The target is a transglycosylase SLT domain-containing protein from a Gemmatimonadota bacterium.

Target sequence: MWNAGRSRAAAALLCVLAPGALEAQSGKSDEAAFLRAVGEHFATPPGEVMVLSRWDLSTAEIPVVLRLATRAGVPPDVVVAQRRRGASWLEIARTYSVHAGDFHVPINGSAGFLAAVYARFEARVASEWRDVSLSDEELVGLVNVRFLSRSLGVPASSVLSELGGGDVVAAYIRLSGRY

Starting nanobody (VHH), numbered sequentially along the chain: QVQLQESGGGLVMTGGSLRLSCAVSGRTLSIYFVAWFRQAPGKEREFVSGMRWDRGITYSADSVKDRFTISRDKTKNTVYLQMNSLKPEDTAVYYCAAYVRLSPDGRTPGLFKSYWGQGTQVTVSS

Predicted structure:
Amino acid sequence: MWNAGRSRAAAALLCVLAPGALEAQSGKSDEAAFLRAVGEHFATPPGEVMVLSRWDLSTAEIPVVLRLATRAGVPPDVVVAQRRRGASWLEIARTYSVHAGDFHVPINGSAGFLAAVYARFEARVASEWRDVSLSDEELVGLVNVRFLSRSLGVPASSVLSELGGGDVVAAYIRLSGRY
Amino acid sequence: QVQLQESGGGLVMTGGSLRLSCAVSGRTLSIYFVAWFRQAPGKEREFVSGMRWDRGITYSADSVKDRFTISRDKTKNTVYLQMNSLKPEDTAVYYCAAYVRLSPDGRTPGLFKSYWGQGTQVTVSS
């Protein structure tokens, strides 16, 4: 089997050029571009981002580490250590007095896959948002919506529209291609 | 530059106690965060406990938070780890780390330089 990767964007090219290698290489190139943007946004040297990427965190979770470390005023190593112990992202945030409301990103338009989260926020006044529950996936989504919006200078609603496909790296590539 | 030297490791029985010390020297005025990590044979290094140097706010891994206490003495530039109710799974080399700000901002992740000691062995026997 020449399936060197799972990138569907490269599948047609692999049929024309070289089997397997282009699909895997395209996926690696897109991830590297995303991580470079993360490093630039959080003023984190490339070597430190590389270390974070090797801790069995998903690519989408790296902005979460850096957001929490920045907000809490702690080194990223400490946040990673808590995650590797099995704590949920919201539990880690609460250790540093960061609560569910602190992840809210104002939007104008559809909330996409975060619709349930926004419904929970909208059911409460903002002073009660600390009590909103967030799954790891929901928290990661909110952090990446804010990160991509701020890093690329695009509205959060536009980021949510692109994240309807579920892949933050792909969303980054599509959004960065417009600018 | 910061130098760290751990001491206080050794062999101890299950249920026993041990106190690790970490002497910190060099340009210590810039220290922002100090921590203990540990590494058992064949495993990756893991966070044990850490604290904000000036503020004294502490953070500990759940597996040790009821048994281990990090502290420091700023006049002696020394970090401590008090380890109580020791278990065989606590057996590891324990490393002291100090994190120094590279930027006045101080809030930017990755703008810390970390310094590490050589480690001290802790062995907990049945």

All structures and binding changes below came from a structure prediction model's assessment of each variant, and none was measured.

## Candidate 1: F33I

F33I, in the binder's CDR1, ranked worse than the starting design. It exchanged a flat aromatic ring for a smaller, branched side chain. Neither version could be placed reliably on the target, so no particular contact explained the loss. The starting design remained the current lead.

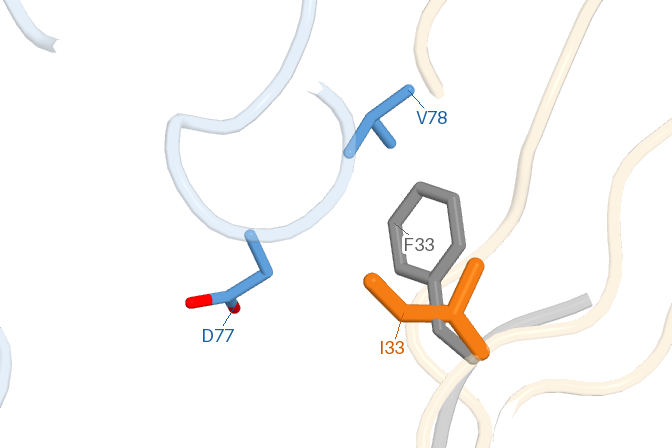
F33I near target D77 and V78, with the old binder laid onto the new pose, the old side chain in gray, the new one in orange and target residues in blue. Each close-up shows one of several predicted models, with close polar atoms joined by dashes; some don't hold up in repeat predictions, and the text doesn't count them.

## Candidate 2: Y59Q

The CDR2 mutation Y59Q was predicted to be deleterious. Glutamine can still form hydrogen bonds but lacks the broad ring of tyrosine. With the binding mode uncertain both before and after, it was unclear whether that difference was responsible. Y59 was kept.

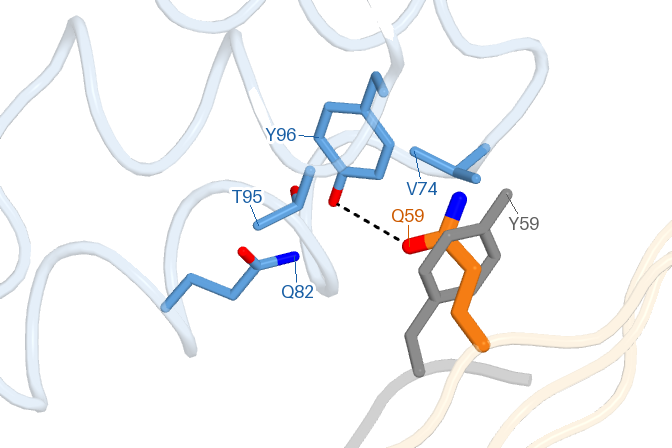
Y59Q with target V74, Q82, T95 and Y96.

## Candidate 3: S103G

S103G, in CDR3, came out ahead in the prediction and became the current lead. The binder now took up a defined position on the target, although G103 itself made no consistent contact. Glycine allows backbone angles that are unfavorable for serine, so it may have helped indirectly by letting the loop take a more suitable shape.

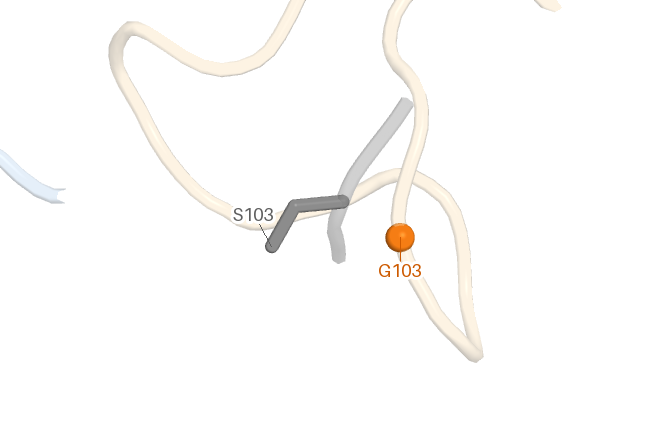
S103G, with the old binder laid onto the new pose and no target residue close enough to be drawn.

## Candidate 4: G110L

Predicted binding was stronger with G110L in CDR3. The glycine had only grazed target T44 and P45, whereas the leucine packed against target L66, A69, T70 and P76. These helical residues offer a largely nonpolar surface, and covering it with a hydrophobic side chain probably accounted for the gain.

The binder also shifted. Its Y32 moved from target P75 to G73, where it packed and formed a hydrogen bond to the backbone. Binder F112 gained contact with target P75, and binder R52 left target G73. The mutation was carried forward.

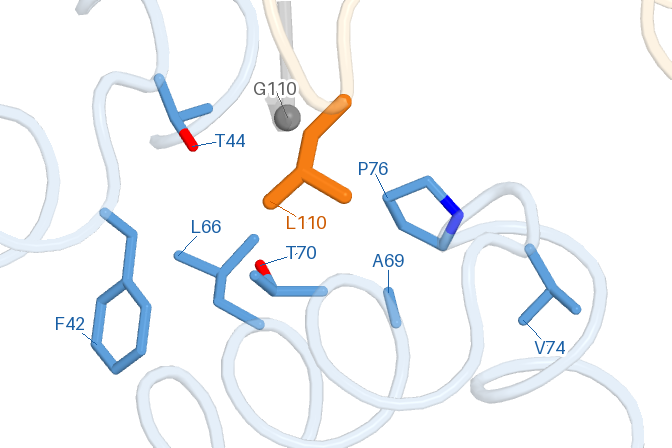
G110L with target F42, T44, L66, A69, T70, V74 and P76.

## Candidate 5: R55D+Y99Q+P109L+L111V

Combining R55D in CDR2 with Y99Q+P109L+L111V in CDR3 had a strongly negative predicted effect. In the current lead, binder Y99 lay against target P75 and D77, and binder L111 against target P45 and E48. Binder P109 only brushed target A43, and binder R55 had no regular partner. The variant had no dependable binding mode. Losing the ring at position 99 was a plausible cause, since aromatic faces pack well against proline, but the four mutations could not be separated. The set was dropped.

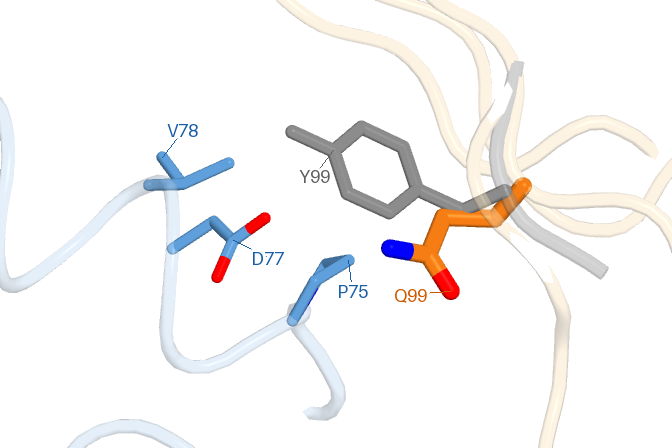
Y99Q near target P75, D77 and V78, with the variant laid onto the earlier design's pose.

## Candidate 6: I31N+V100E+P109L+L111V

I31N in CDR1 together with V100E+P109L+L111V in CDR3 ranked better, and all four entered the current lead. Contacts at the mutated sites did not explain the gain. Binder positions 31 and 100 still had no lasting target contact, L109 skimmed target A43 as the proline had, and V111 retained the packing against target P45 and E48.

Elsewhere, binder R52 gained a hydrogen bond to the backbone of target A72, binder Y59 packed against that alanine, and binder Y99 reached target V78. Binder Y32 gave up its contacts with target G73. Because P109L+L111V was tolerated here, the loss in candidate 5 more likely arose from R55D, Y99Q or both.

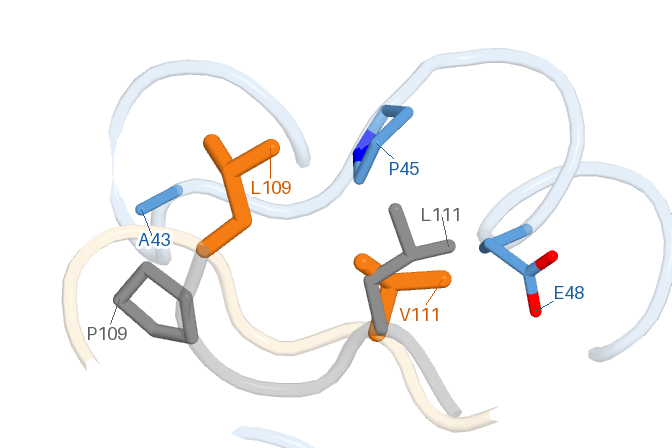
P109L+L111V with target A43, P45 and E48.

## Candidate 7: Y59R+L109D+L110I+V111I

With Y59R in CDR2 and L109D+L110I+V111I in CDR3, predicted binding was far weaker. Binder Y59 had hydrogen-bonded to the backbone of target A72 and packed against A72, V74, T95 and Y96. Binder L110 had shared a backbone hydrogen bond with target A43 while its side chain met L66, A69 and P76. The variant could not be positioned with confidence. Adding charge at position 59 and moving the side-chain branch at 110 may have disturbed both patches, although neither change was isolated here. The current lead was retained.

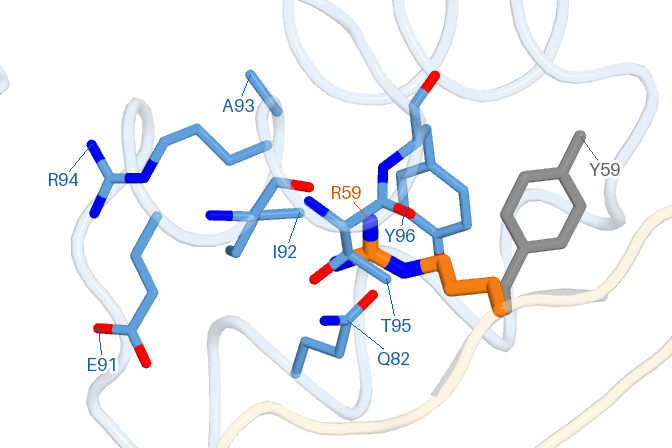
Y59R near target Q82 and E91 through Y96, with the variant laid onto the earlier design's pose.

## Candidate 8: Y59E+T108S+L109I+L110Q

Y59E in CDR2 plus T108S+L109I+L110Q in CDR3 came out far behind in the prediction and was discarded. No reliable complex emerged. The mutations at binder positions 108 and 109 were conservative, and both residues had made only marginal contact with target A43. Y59E and L110Q were the likelier causes, because they put charged or polar groups where the current lead covered mostly nonpolar surface, and such groups are costly to bury without partners.

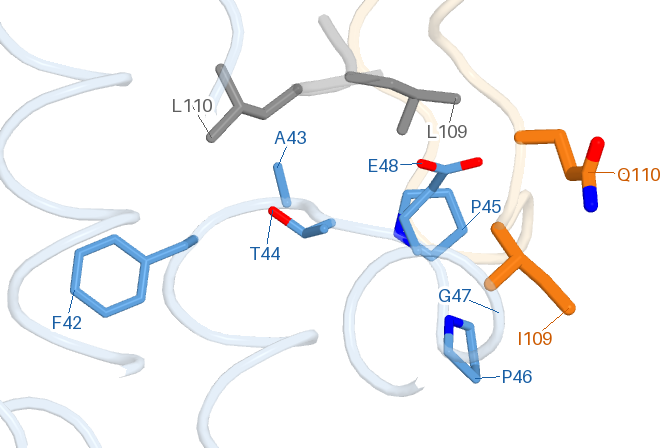
L109I+L110Q near target F42 through E48, with the variant laid onto the earlier design's pose.

## Candidate 9: R52K+Y99F+F112W

R52K in CDR2 with Y99F+F112W in CDR3 was predicted to be beneficial. Binder K52 preserved the arginine's hydrogen bond to the backbone of target A72 and its packing against G73. Binder F99 stayed on target P75 and D77 but no longer reached V78. The larger ring of binder W112 covered target G73 in addition to V74, P75 and P76.

Binder framework residue F37 gained contacts with target V78 and A81, while binder Y59 lost its hydrogen bond and packing with target A72, and binder V111 lost target E48. Each mutation preserved the character of its side chain, so the set may have refined an existing fit, though none could be credited alone. This candidate became the current lead.

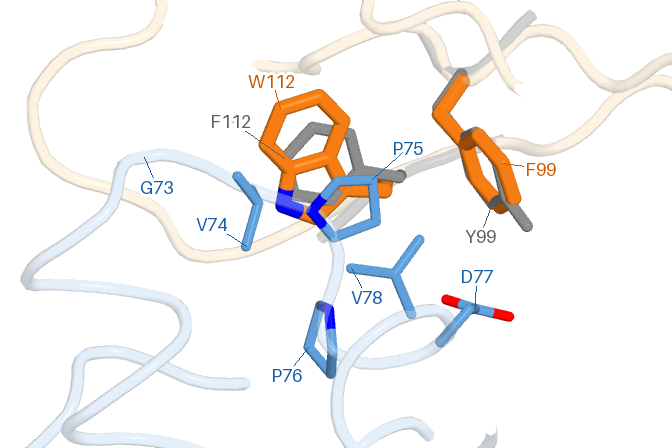
Y99F+F112W with target G73 through V78.

## Candidate 10: Y59R

On its own, Y59R in CDR2 ranked far worse than the current lead. The tyrosine had rested against target V74, T95 and Y96, and the arginine kept only Y96. Framework contacts also disappeared, between binder F37 and target V78 and between binder F47 and target Q82. A flexible, charged chain apparently could not replace the ring on this patch, a reading consistent with the earlier glutamine and glutamate variants. Y59 stayed.

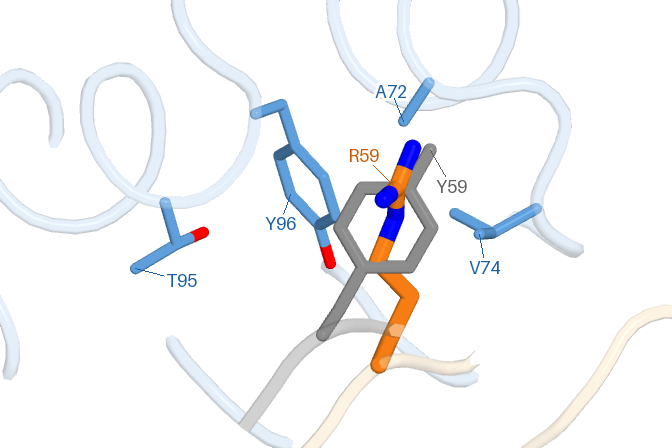
Y59R with target A72, V74, T95 and Y96.

## Candidate 11: K52R+T108F+L110W

The predicted effect of K52R in CDR2 with T108F+L110W in CDR3 was negative. Binder R52 made the same contacts as the lysine, and F108 added packing against target T44, P45 and P46. Binder W110, however, only brushed target A43 and P45, losing the leucine's backbone hydrogen bond to A43 and its packing against L66 and P76.

Binder Y59 regained its hydrogen bond to target A72, and binder F99 traded target D77 for V78. Tryptophan may have been too bulky for the leucine's site, with the added contacts unable to compensate. None of the three was kept.

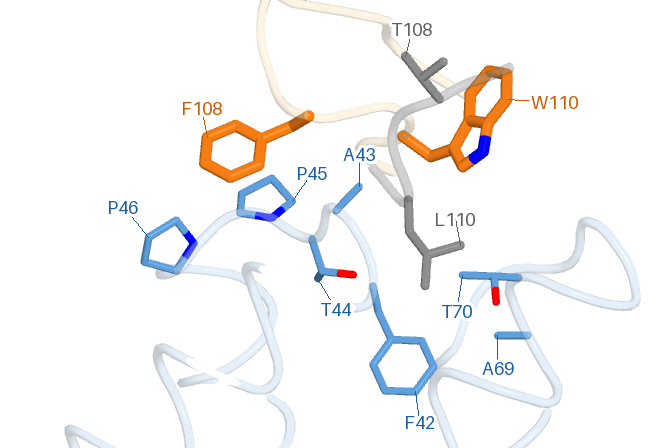
T108F+L110W with target F42 through P46, A69 and T70.

## Candidate 12: F33L+K52H+Y59H+W112V

F33L+K52H+Y59H+W112V, spanning all three CDRs, was predicted to be strongly deleterious. All four original residues had contacted the target stretch from A72 to P76, and the variant's placement was uncertain. Leucine and valine removed aromatic surface, while histidine offered less reach than lysine and a smaller ring than tyrosine. Together they probably left that stretch poorly covered. The current lead was unchanged.

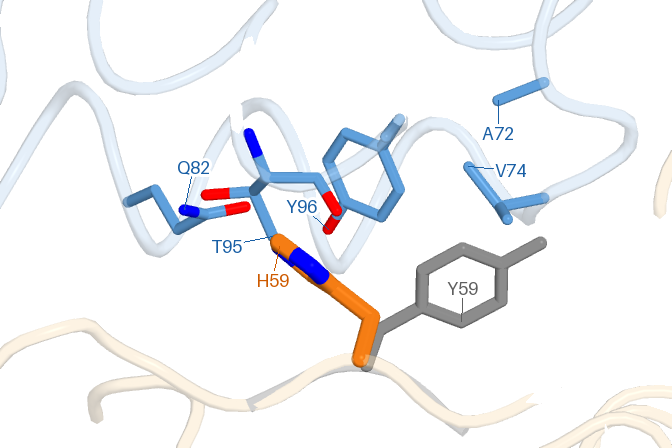
Y59H near target A72, V74, Q82, T95 and Y96, with the variant laid onto the earlier design's pose.

## Candidate 13: K52R+L110G+V111L

K52R+L110G+V111L restored three starting residues in CDR2 and CDR3, and predicted binding was weaker. Binder R52 again matched the lysine's contacts, and L111 reached target E48 as well as P45. Binder G110 lost the hydrogen bond to target A43 and the packing against L66 and P76, leaving only glancing contacts with A43, T44, P45 and E48.

Binder Y59 recovered its contacts with target A72, F99 exchanged target D77 for V78, and F37 lost target A81. Given candidate 4, removal of the leucine at position 110 was the most likely cause. The reversions were not adopted.

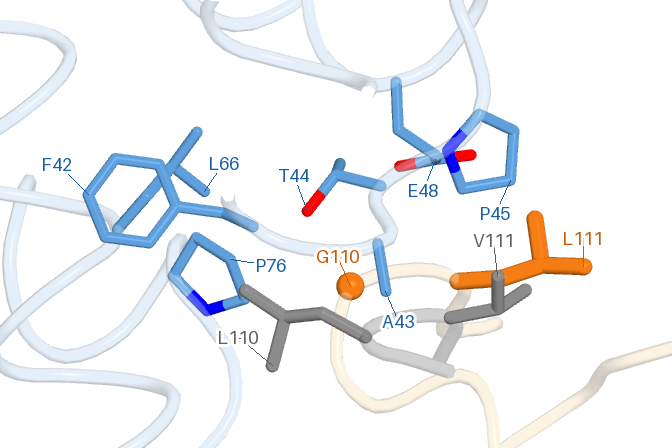
L110G+V111L with target F42 through P45, E48, L66 and P76.

## Candidate 14: F99V

The single CDR3 mutation F99V fell far behind in the prediction. Valine still touched target P75 but did not reach D77. The binder shifted, separating its F37 from target A81 and its Y59 from target T95. Binder K43 also moved away from the like-charged target R85, but any relief was evidently insufficient. The ring at position 99 appeared to help seat the wider interface, and F99 was retained.

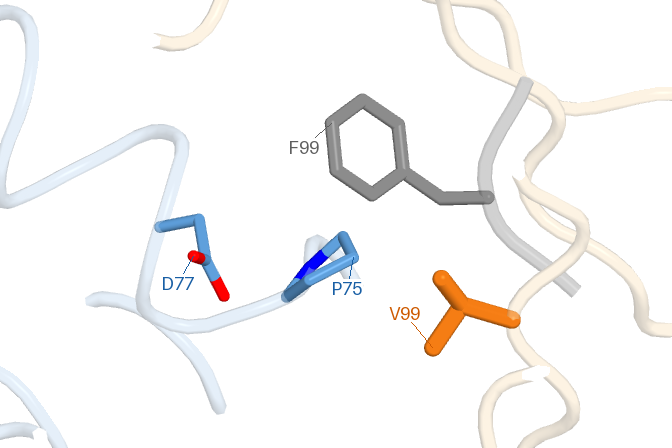
F99V with target P75 and D77.

## Candidate 15: F33N+K52E+F99L

F33N+K52E+F99L, one mutation in each CDR, ranked far worse and was set aside. Binder F33 had packed against target V74 and P75, and F99 against target P75 and D77. The variant adopted a different binding mode, with N33 on target W55, L99 on target W55 and D56, and E52 without a stable partner. A glutamate side chain cannot donate the hydrogen bond that lysine had made to the backbone of target A72. That loss and the removal of two rings may together have dislodged the binder.

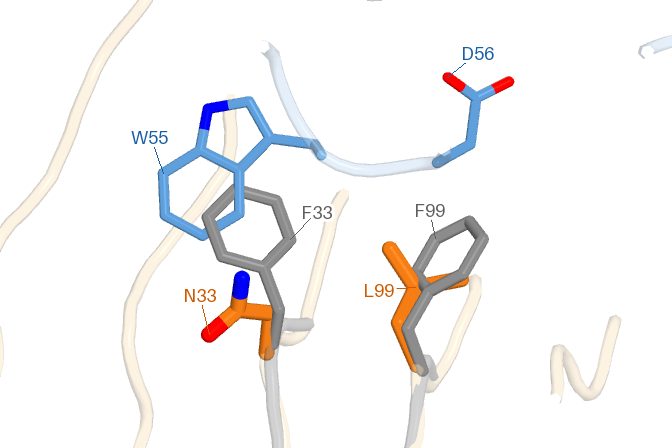
F33N+F99L near target W55 and D56, with the old binder laid onto the new pose.

## Candidate 16: F33V+F99S+L110M+W112F

Predicted binding was much weaker for F33V in CDR1 with F99S+L110M+W112F in CDR3. The mutations removed or shrank the three binder rings around target P75 and replaced the leucine that met target L66 and P76. No trustworthy placement remained. Earlier leads had accommodated F112, so the other mutations were more suspect, particularly F99S in light of candidate 14. The current lead stood.

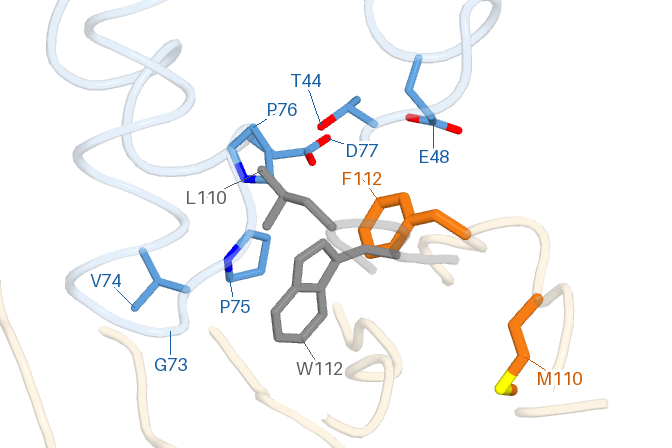
L110M+W112F near target T44, E48 and G73 through D77, with the variant laid onto the earlier design's pose.

## The resulting design

Candidate 9 was the best overall, carrying I31N+R52K+Y99F+V100E+S103G+P109L+G110L+L111V+F112W. It ranked far better than the starting nanobody, and its interface was predicted with confidence.

Final sequence: QVQLQESGGGLVMTGGSLRLSCAVSGRTLSNYFVAWFRQAPGKEREFVSGMKWDRGITYSADSVKDRFTISRDKTKNTVYLQMNSLKPEDTAVYYCAAFERLGPDGRTLLVWKSYWGQGTQVTVSS

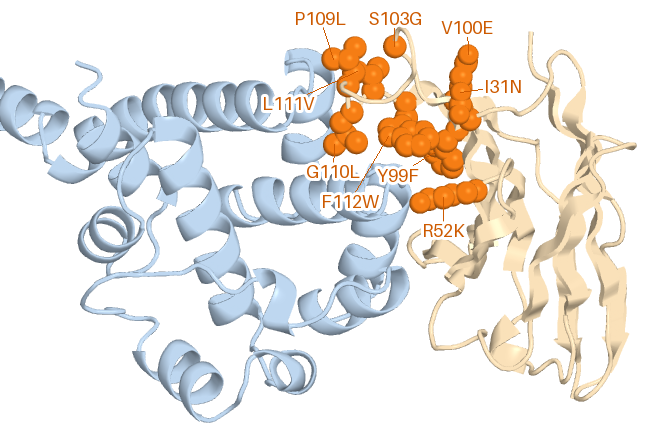
The whole final complex, with the target in pale blue, the binder in pale orange and side chains that differ from the start as orange spheres.

## What the predictions favored

The predictions favored aromatic cover over target G73 through D77, with binder F33, F99 and W112 converging on target P75. Leads carried tyrosine or phenylalanine at 99 and phenylalanine or tryptophan at 112, and every candidate that removed one of the three rings ranked worse. Tyrosine was preferred at binder position 59, against target V74, T95 and Y96. Leucine suited position 110, where its side chain met target L66 and P76 and its backbone bonded to target A43.

At binder position 52, a long hydrogen-bond donor, lysine or arginine, reached the backbone of target A72. Valine or leucine at 111 covered target P45, and glycine at 103 helped without a steady contact. In the framework, binder F37 and F47 packed along the target helix bearing V78, A81 and Q82, while binder E44 and E46 formed salt bridges with target R84 and R85, respectively. No mutation tested those framework residues.

The clearest changes to avoid, each tested alone, were valine at binder position 99 and arginine at 59, followed by glutamine at 59 and isoleucine at 33. Glycine at 110 also ranked below leucine. Bulkier, polar or differently shaped replacements for L110 were disfavored too, although they appeared only alongside other mutations.